Target, a bacterial DUF4442 domain-containing protein: MNIEKLIADAGKSKFVLWKLNFALLRGIPFNKPHNLEVIGISGDEVVVRYPYKRSNLNHIKGLHACGLAAAAEYVAGLMLLAKLGASKYRFILESLEMKYHYQGKKDAIAKCMVDEGRLRKEVIEPLESDDAAYIKCEAEVYDVDGNHLSTGTSTWQIKRWEKVKTQVGNSGRH
Starting binder, a 69-residue minibinder: DDEDEDEELMIEVSRLLKKIEEASPDGGDPYDEIASLVLDIPDDPNEETPEALKKLLQILKSFLAQQQQ

Computed backbone of the complex, before any changes:
């Protein structure tokens, strides 16, 4: 299975988008019970839906804050995957800061974009000389009525797989 | 019209996937068992979505029937 090809083609076909979601929810099993769904993905933007349903609710029938965090992390990681591919680079969340602005009572829509120039300066070029690079991504989460639910700021550690595979079994900042 | 067919087929795909998951008593993930079958369905952007979804439904129905024996 080639995730990069699925991503490249997902904007052109509902079936390919469905296959992409099938593959992603299997590869990231934490997200499957919450039905986090990619509804748009391109080189410029990723859009994820976090649905309003019972398994995603807190004790006052609002969208659970940790599920909003999962959506924000997911959309940012997918944006990096779309830009960098999976074959050369491993990226792992180093930190996630969430700010919650409004209670979610309808489907939530998370969006993330990363500028190509930032990607080059903050990831590609540093990895020419360093073992790891770091990039900060911002995800904005709105409900389908346009209420601004949350803002997620994630910092990602990125390494080339060559560096990671030579240190199999190590923990920490991988 | 094709949009309605797409939606109906996607609903049926979801139903079959749920049944496959529920029918898997071995603690494994049955989606791992069907992953190569599903992902090997051609990614032809010129093929209409209902045709691709019908192929997917056949695979899921066959797997579910074999799983429930």
């Amino acid at each position: 299975m080639n995730i990069e090809k699925l991503i490249a083609d997902a904007g052109k076909s509902k079936f390919v988008l469905w296959k992409l979601n099938f593959a992603l929810l299997r590869g990231i099993p934490f997200n499957k019970p919450h039905n986090l769904e990619v509804i748009g993905i391109s080189g410029d933007e990723v859009v994820v839906r976090y649905p309003y349903k019972r398994s995603n609710l807190n004790h006052i029938k609002g969208l659970h804050a940790c599920g909003l965090a999962a959506a924000a992390e997911y959309v940012a990681g997918l944006m990096l995957l779309a830009k960098l591919g999976a074959s050369k680079y491993r990226f792992i969340l180093e930190s996630l800061e969430m700010k919650y602005h409004y209670q979610g009572k309808k489907d939530a829509i998370a969006k993330c974009m990363v500028d190509e120039g930032r990607l080059r300066k903050e990831v590609i070029e540093p990895l020419e000389s360093d073992d790891a690079a770091y990039i900060k991504c911002e995800a904005e989460v709105y409900d389908v009525d346009g209420n601004h639910l949350s803002t997620g700021t994630s910092t990602w550690q990125i390494k080339r797989w060559e560096k990671v595979k030579t240190q199999v079994g190590n923990s920490g900042r991988h | 019209d094709d949009e309605d067919e797409d939606e109906e087929l996607m609903i049926e795909v979801s139903r079959l996937l749920k049944k496959i998951e529920e029918a898997s008593p071995d603690g494994g993930d049955p989606y791992d068992e069907i992953a190569s079958l599903v992902l090997d369905i051609p990614d032809d952007p010129n093929e209409e979505t209902p045709e691709a979804l019908k192929k997917l439904l056949q695979i899921l129905k066959s797997f579910l029937a074999q799983q429930q024996q």

The binder sat on a stretch of the target running mainly from K5 to K32, most of it helical. Its center was greasy and aromatic, with F15, W18 and F22, and around these lay positive charges: K14, K19, R26 and K32. The binder answered with three helices. From helix 1, V13 and L17 packed on W18, M10 lay against K14, and E21 formed a salt bridge with K32. From helix 2, Y31, I34, A35, V38 and L39 covered F22 and its neighbors. In the loop that followed, I41 packed on F15 and D43 paired with K19, while A52 and L56 of helix 3 also reached F15.

Every structure and every binding outcome here was computed, not measured, and any of them could be wrong. Each mutant was compared with the current lead, at first the starting binder, and replaced it only if predicted to bind better.

The first mutant carried I34N, in helix 2. When I34N was introduced into the current lead, predicted binding to the target was greatly weakened. I34 had packed on the target's F22, and the model could not place the mutant reliably. Asparagine is polar, so it was probably a poor partner for an aromatic ring.

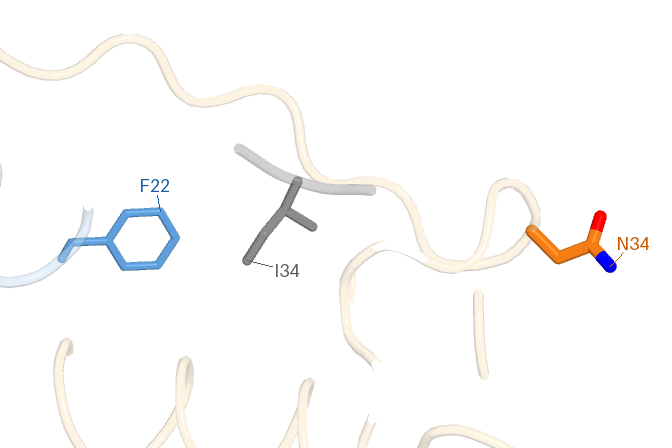
Close-up of I34N, with the old side chain in gray, the new one in orange and the target's F22 in blue. Throughout, dashed lines are the polar contacts of just the one model drawn; the text counts only contacts that most of the models share.

Next came L39Q, near the end of helix 2. For L39Q, the model expected binding to hold, so the lead stayed as it was. L39 had packed on the target's M1 and K19, and its backbone had hydrogen-bonded to K19; Q39 only grazed K19. V38 lost its packing on W18 and F22, yet the binder's L53 now packed on F15, which may have made up part of the loss.

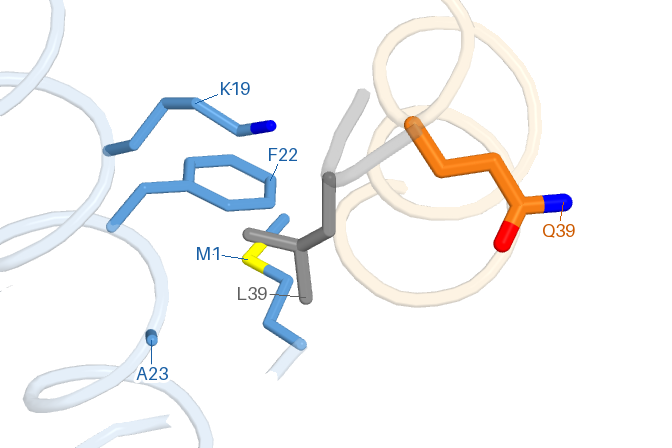
Close-up of L39Q beside the target's M1, K19, F22 and A23.

Another mutant paired M10N in helix 1 with L39M in helix 2. When the pair was modeled, the complex with the target was predicted to be destabilized. M10 had packed on the target's K14, and L39 on M1 and K19; neither replacement could be placed with confidence. The two mutations came together, so the loss cannot be assigned to either.

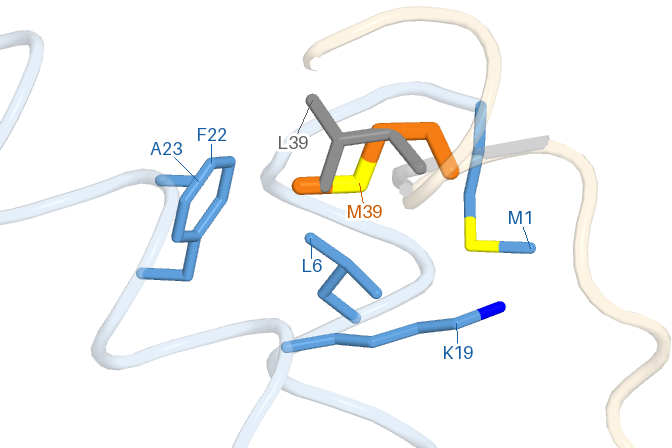
Close-up of L39M beside the target's M1, L6, K19, F22 and A23.

V38Y changed a helix 2 residue that faced the target's W18 and F22. The binder with V38Y was expected to bind the target less avidly than the current lead. V38 had packed on both aromatic residues, but no dependable pose emerged for Y38. Tyrosine is much larger than valine, and there may have been no room for it.

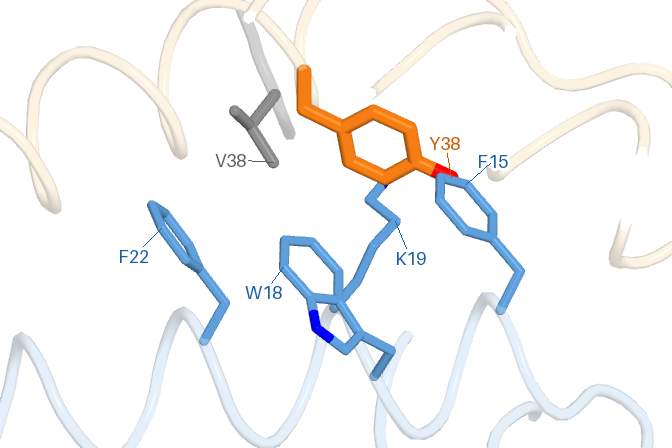
Close-up of V38Y beside the target's F15, W18, K19 and F22.

The next mutant combined D29E and I34R, both in helix 2. With the two introduced into the current lead, predicted binding was greatly weakened. D29 had made no steady contact with the target, whereas I34 had packed on F22. The mutant's pose was unreliable. A charged arginine probably suited F22 poorly, though D29E was present too.

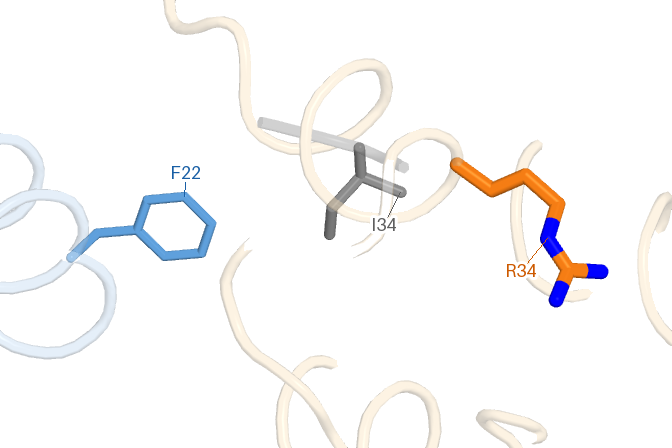
Close-up of I34R beside the target's F22.

A52V lay in helix 3, over the target's F15. For A52V, the model expected binding to fall steeply. A52 had packed on F15, and V52 could not be placed with confidence. Valine is bulkier than alanine, so the space there may have been too tight for it.

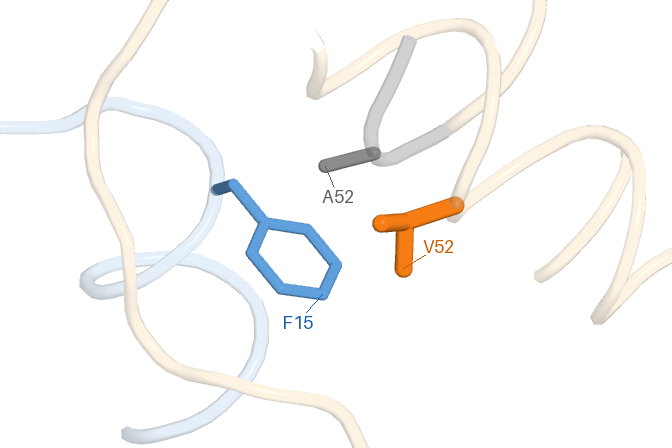
Close-up of A52V beside the target's F15.

Y31S fell near the start of helix 2. When Y31S was modeled, the complex with the target was predicted to be stabilized, and this mutant became the current lead. Y31 had packed on the target's F22, R26 and K32, while S31 only brushed R26. The gains lay elsewhere: E7 formed a salt bridge with K14, M10 packed on F15, and S14 hydrogen-bonded to W18. I34 lost F22, and A52 and L56 lost F15. The smaller side chain may have let the binder settle differently.

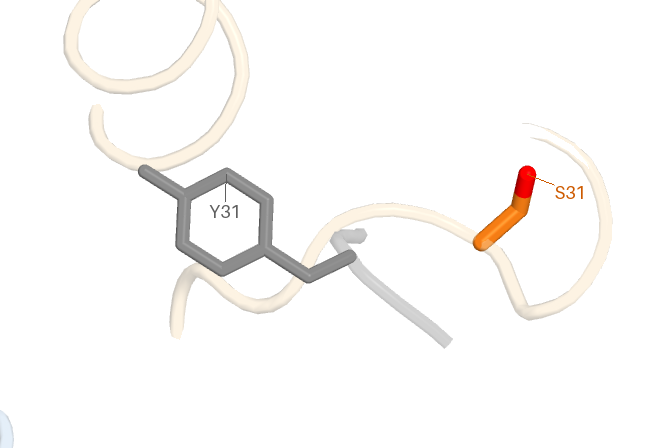
Close-up of Y31S, with the old binder laid onto the new pose.

L17W in helix 1 was then combined with V38H in helix 2. The binder with both mutations was expected to bind the target far less avidly than the current lead. In that lead, L17 packed on the target's F22, and V38 on W18 and F22; neither new side chain had a trustworthy position. Tryptophan is much larger than leucine and histidine more polar than valine, but the pair does not show which mattered.

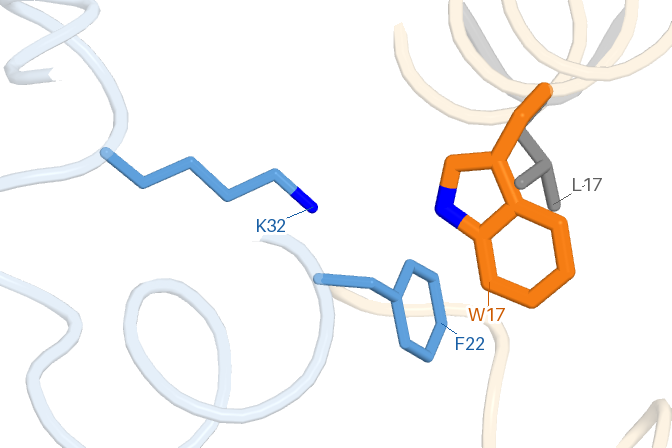
Close-up of L17W beside the target's F22 and K32.

P42E was a mutation in the loop between helices 2 and 3. When P42E was introduced into the current lead, predicted binding to the target was weakened. P42 had only skimmed the target's F15 and K19. E42 packed on F15, but the neighboring D43 lost its salt bridge with K19. Replacing a rigid proline may have disturbed the loop.

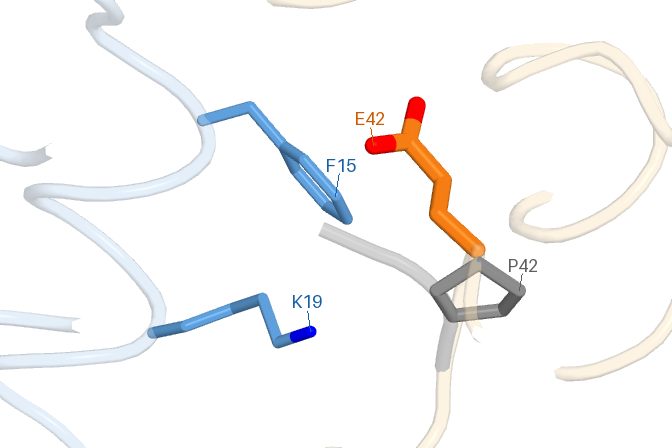
Close-up of P42E beside the target's F15 and K19.

I41V was one position earlier in the same loop. For I41V, the model expected binding to fall. Both I41 and V41 packed on the target's F15 and made a backbone hydrogen bond to K19, so the listed contacts do not explain the result. Valine is slightly smaller, and may simply have filled the space less well.

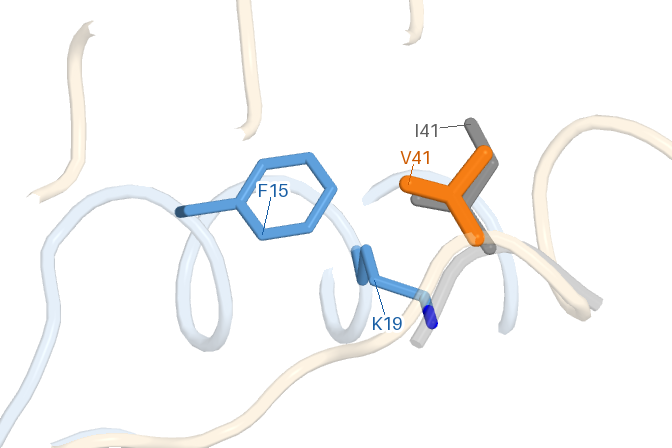
Close-up of I41V beside the target's F15 and K19.

M10R put a positive charge in helix 1. When M10R was modeled, the complex with the target was predicted to be strongly destabilized. M10 had packed on the target's F15 and W18, and R10 had no reliable pose. With K14 close by, the new charge was probably unwelcome.

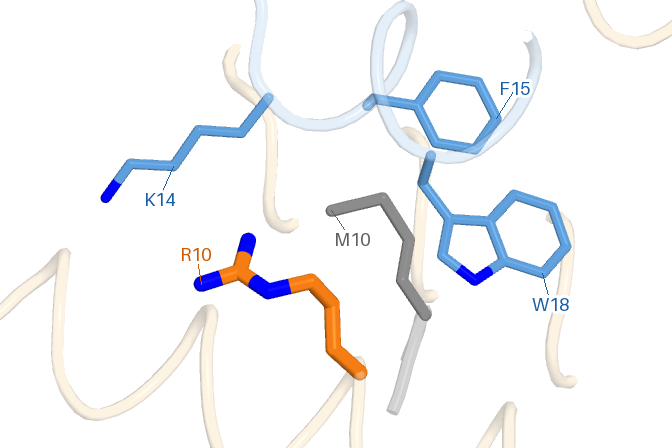
Close-up of M10R beside the target's K14, F15 and W18.

P42F returned to the loop proline. The binder with P42F was expected to bind the target far less avidly than the current lead. P42 made only slight contact with the target's F15 and K19, and the model could not settle on a pose for F42. As with P42E, losing proline's rigidity may have mattered.

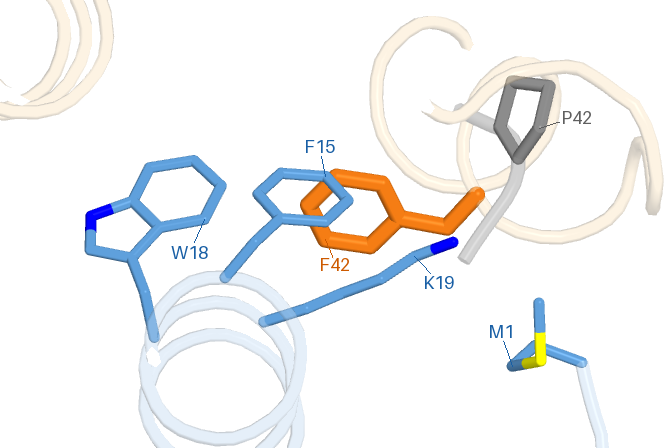
Close-up of P42F beside the target's M1, F15, W18 and K19.

The next mutant joined D29V in helix 2 with L53E in helix 3. With both introduced into the current lead, predicted binding was weakened. L53 had packed on the target's F15, which E53 merely grazed; position 29 touched the target only lightly before and after. M10 also lost F15 and V13 lost W18, although L17 gained W18. D6 replaced E7 as the salt-bridge partner of K14, and D43 came close to D9, which has the same charge. A charged side chain probably suited F15 poorly, but the mutations were not separated.

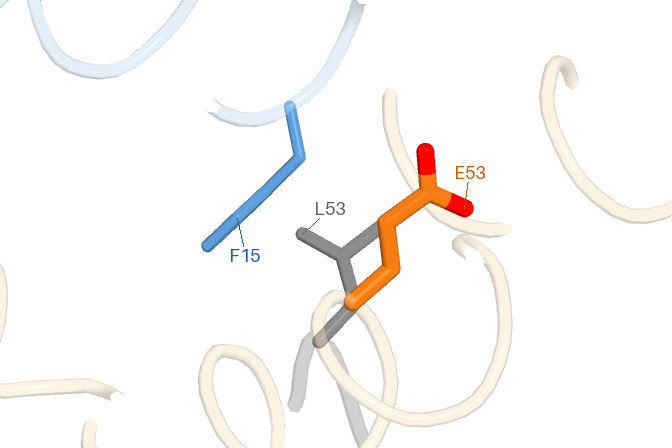
Close-up of L53E beside the target's F15, with the old binder laid onto the new pose.

E21K reversed a charge in helix 1. For E21K, the model expected binding to fall steeply. E21 had formed a salt bridge with the target's K32, and the mutant had no confident placement. Lysine facing lysine would be expected to repel.

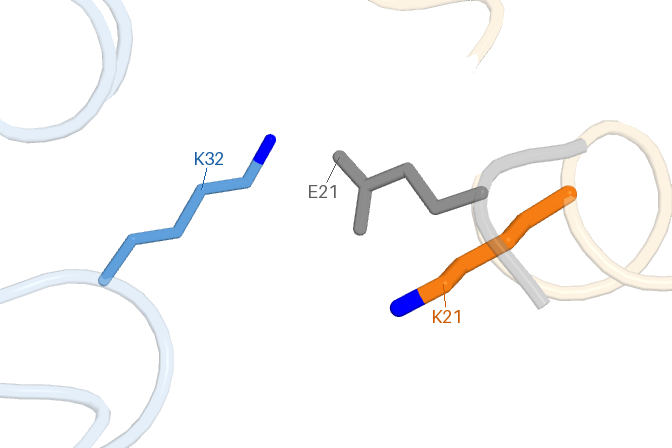
Close-up of E21K beside the target's K32.

P30I altered a residue near the start of helix 2. When P30I was modeled, the complex with the target was predicted to be stabilized, and the mutant became the current lead. P30 had offered only a backbone hydrogen bond to the target's R26. I30 kept that bond and also packed on F22, while D44 gained a salt bridge with K5. The added greasy surface against F22 probably helped.

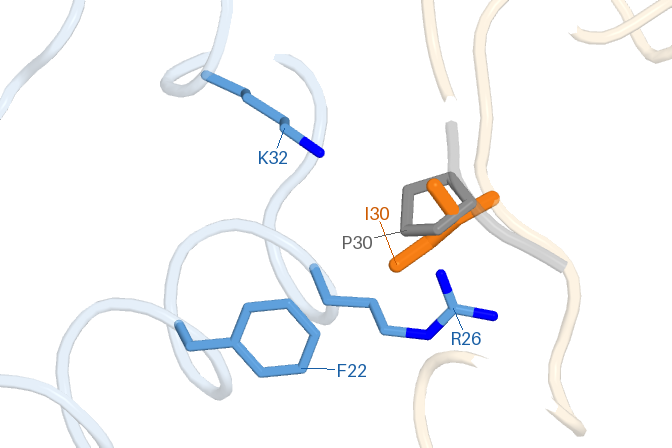
Close-up of P30I beside the target's F22, R26 and K32.

P42L tested the loop proline again. The binder with P42L was expected to bind the target less avidly than the current lead. L42 packed on the target's F15, W18 and K19 and gained a backbone hydrogen bond to K19, far more than P42 had offered. In exchange, A35 lost F22, V38 lost W18, and L39 lost its own backbone bond to K19. Losing the rigid proline may have shifted these neighbors.

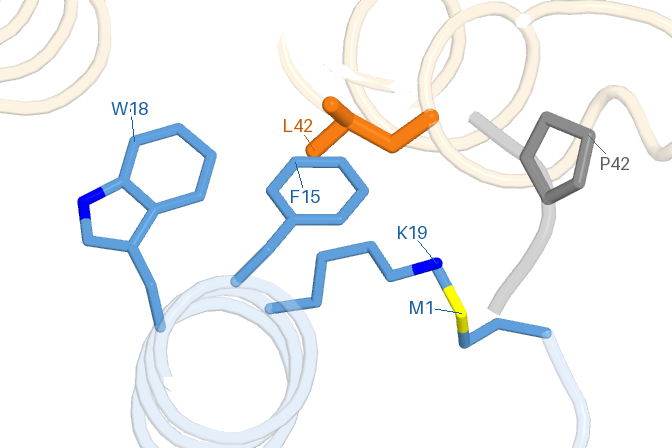
Close-up of P42L beside the target's M1, F15, W18 and K19, with the old binder laid onto the new pose.

K18Q and E21I, both in helix 1, were introduced together. With the pair in the current lead, predicted binding to the target was improved, and this mutant took over as the lead. K18 had made no steady contact, but Q18 packed on the target's N35. E21 gave up its salt bridge with K32, and I21 packed on that lysine instead. E22 gained a salt bridge with K53, S31 a hydrogen bond to K32, and M10 a backbone hydrogen bond to W18. M10 lost K14, and I30 lost both its contacts. New contacts around the end of helix 1 may have outweighed these losses, but credit cannot be divided between the two mutations.

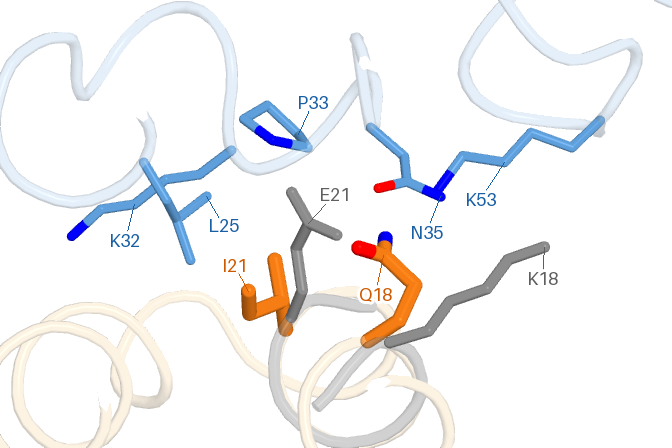
Close-up of K18Q and E21I beside the target's L25, K32, P33, N35 and K53, with the old binder laid onto the new pose.

A35S changed a small residue in the middle of helix 2. For A35S, the model expected binding to fall steeply. A35 had packed on the target's F22 and R26; S35 kept both contacts and added a side-chain hydrogen bond to the backbone of F22. The neighboring S36 lost its hydrogen bond to R26. That single loss seems too small to account for so large a predicted drop.

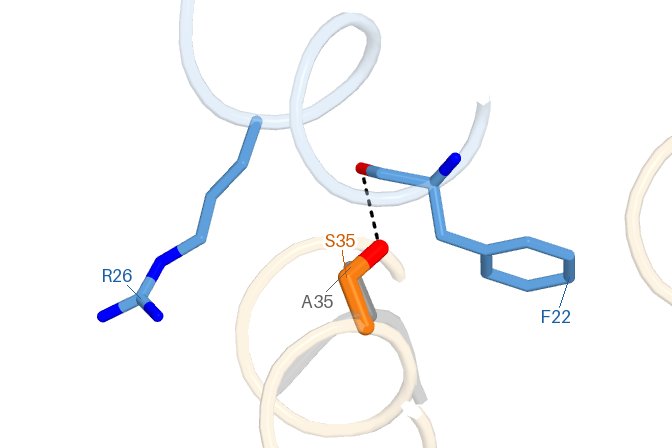
Close-up of A35S beside the target's F22 and R26.

The best design overall was therefore the lead carrying Y31S, P30I, K18Q and E21I, predicted to bind far better than the starting binder: DDEDEDEELMIEVSRLLQKIIEASPDGGDISDEIASLVLDIPDDPNEETPEALKKLLQILKSFLAQQQQ

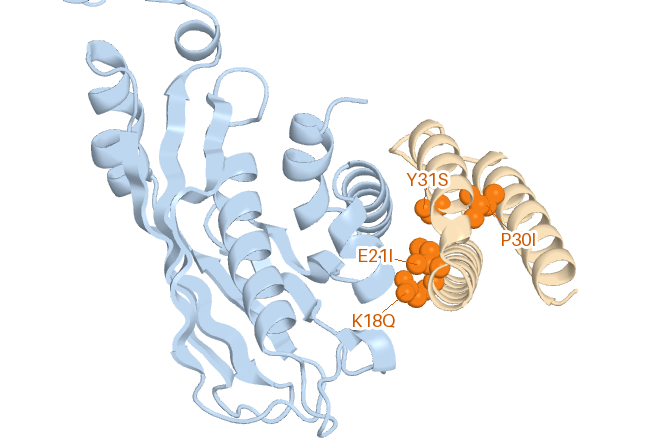
The whole final complex, with the target in pale blue, the binder in pale orange and the side chains that differ from the start as orange spheres.

What the predictions favor at this site is a greasy core ringed by well-placed charges. M10, V13, L17, I34, V38 and L53 cover the target's F15, W18 and F22, and need nonpolar side chains. At position 34, both polar and charged replacements were predicted to do much worse, although the arginine came with D29E. Position 38 did poorly with tyrosine, and with histidine alongside L17W, so a compact nonpolar residue looks safest. L39 is less clear: glutamine was predicted to be neutral, and methionine was tried only alongside M10N.

Small changes can matter too. Alanine was favored over serine at 35 and, in the starting binder, over valine at 52; isoleucine was favored over valine at 41. P42 is best left alone, since glutamate, phenylalanine and leucine all lowered predicted binding, even where they added contacts.

Around the core, acids suit the target's lysines: E7 with K14, E22 with K53, D32 with K32 and D43 with K19. Added positive charge is a risk, as M10R and E21K suggest. An acid is not essential everywhere, though, because isoleucine at 21 was favored when paired with Q18. Near the start of helix 2, serine at 31 and isoleucine at 30 were each favored when introduced, though I30 no longer touches the target in the final model.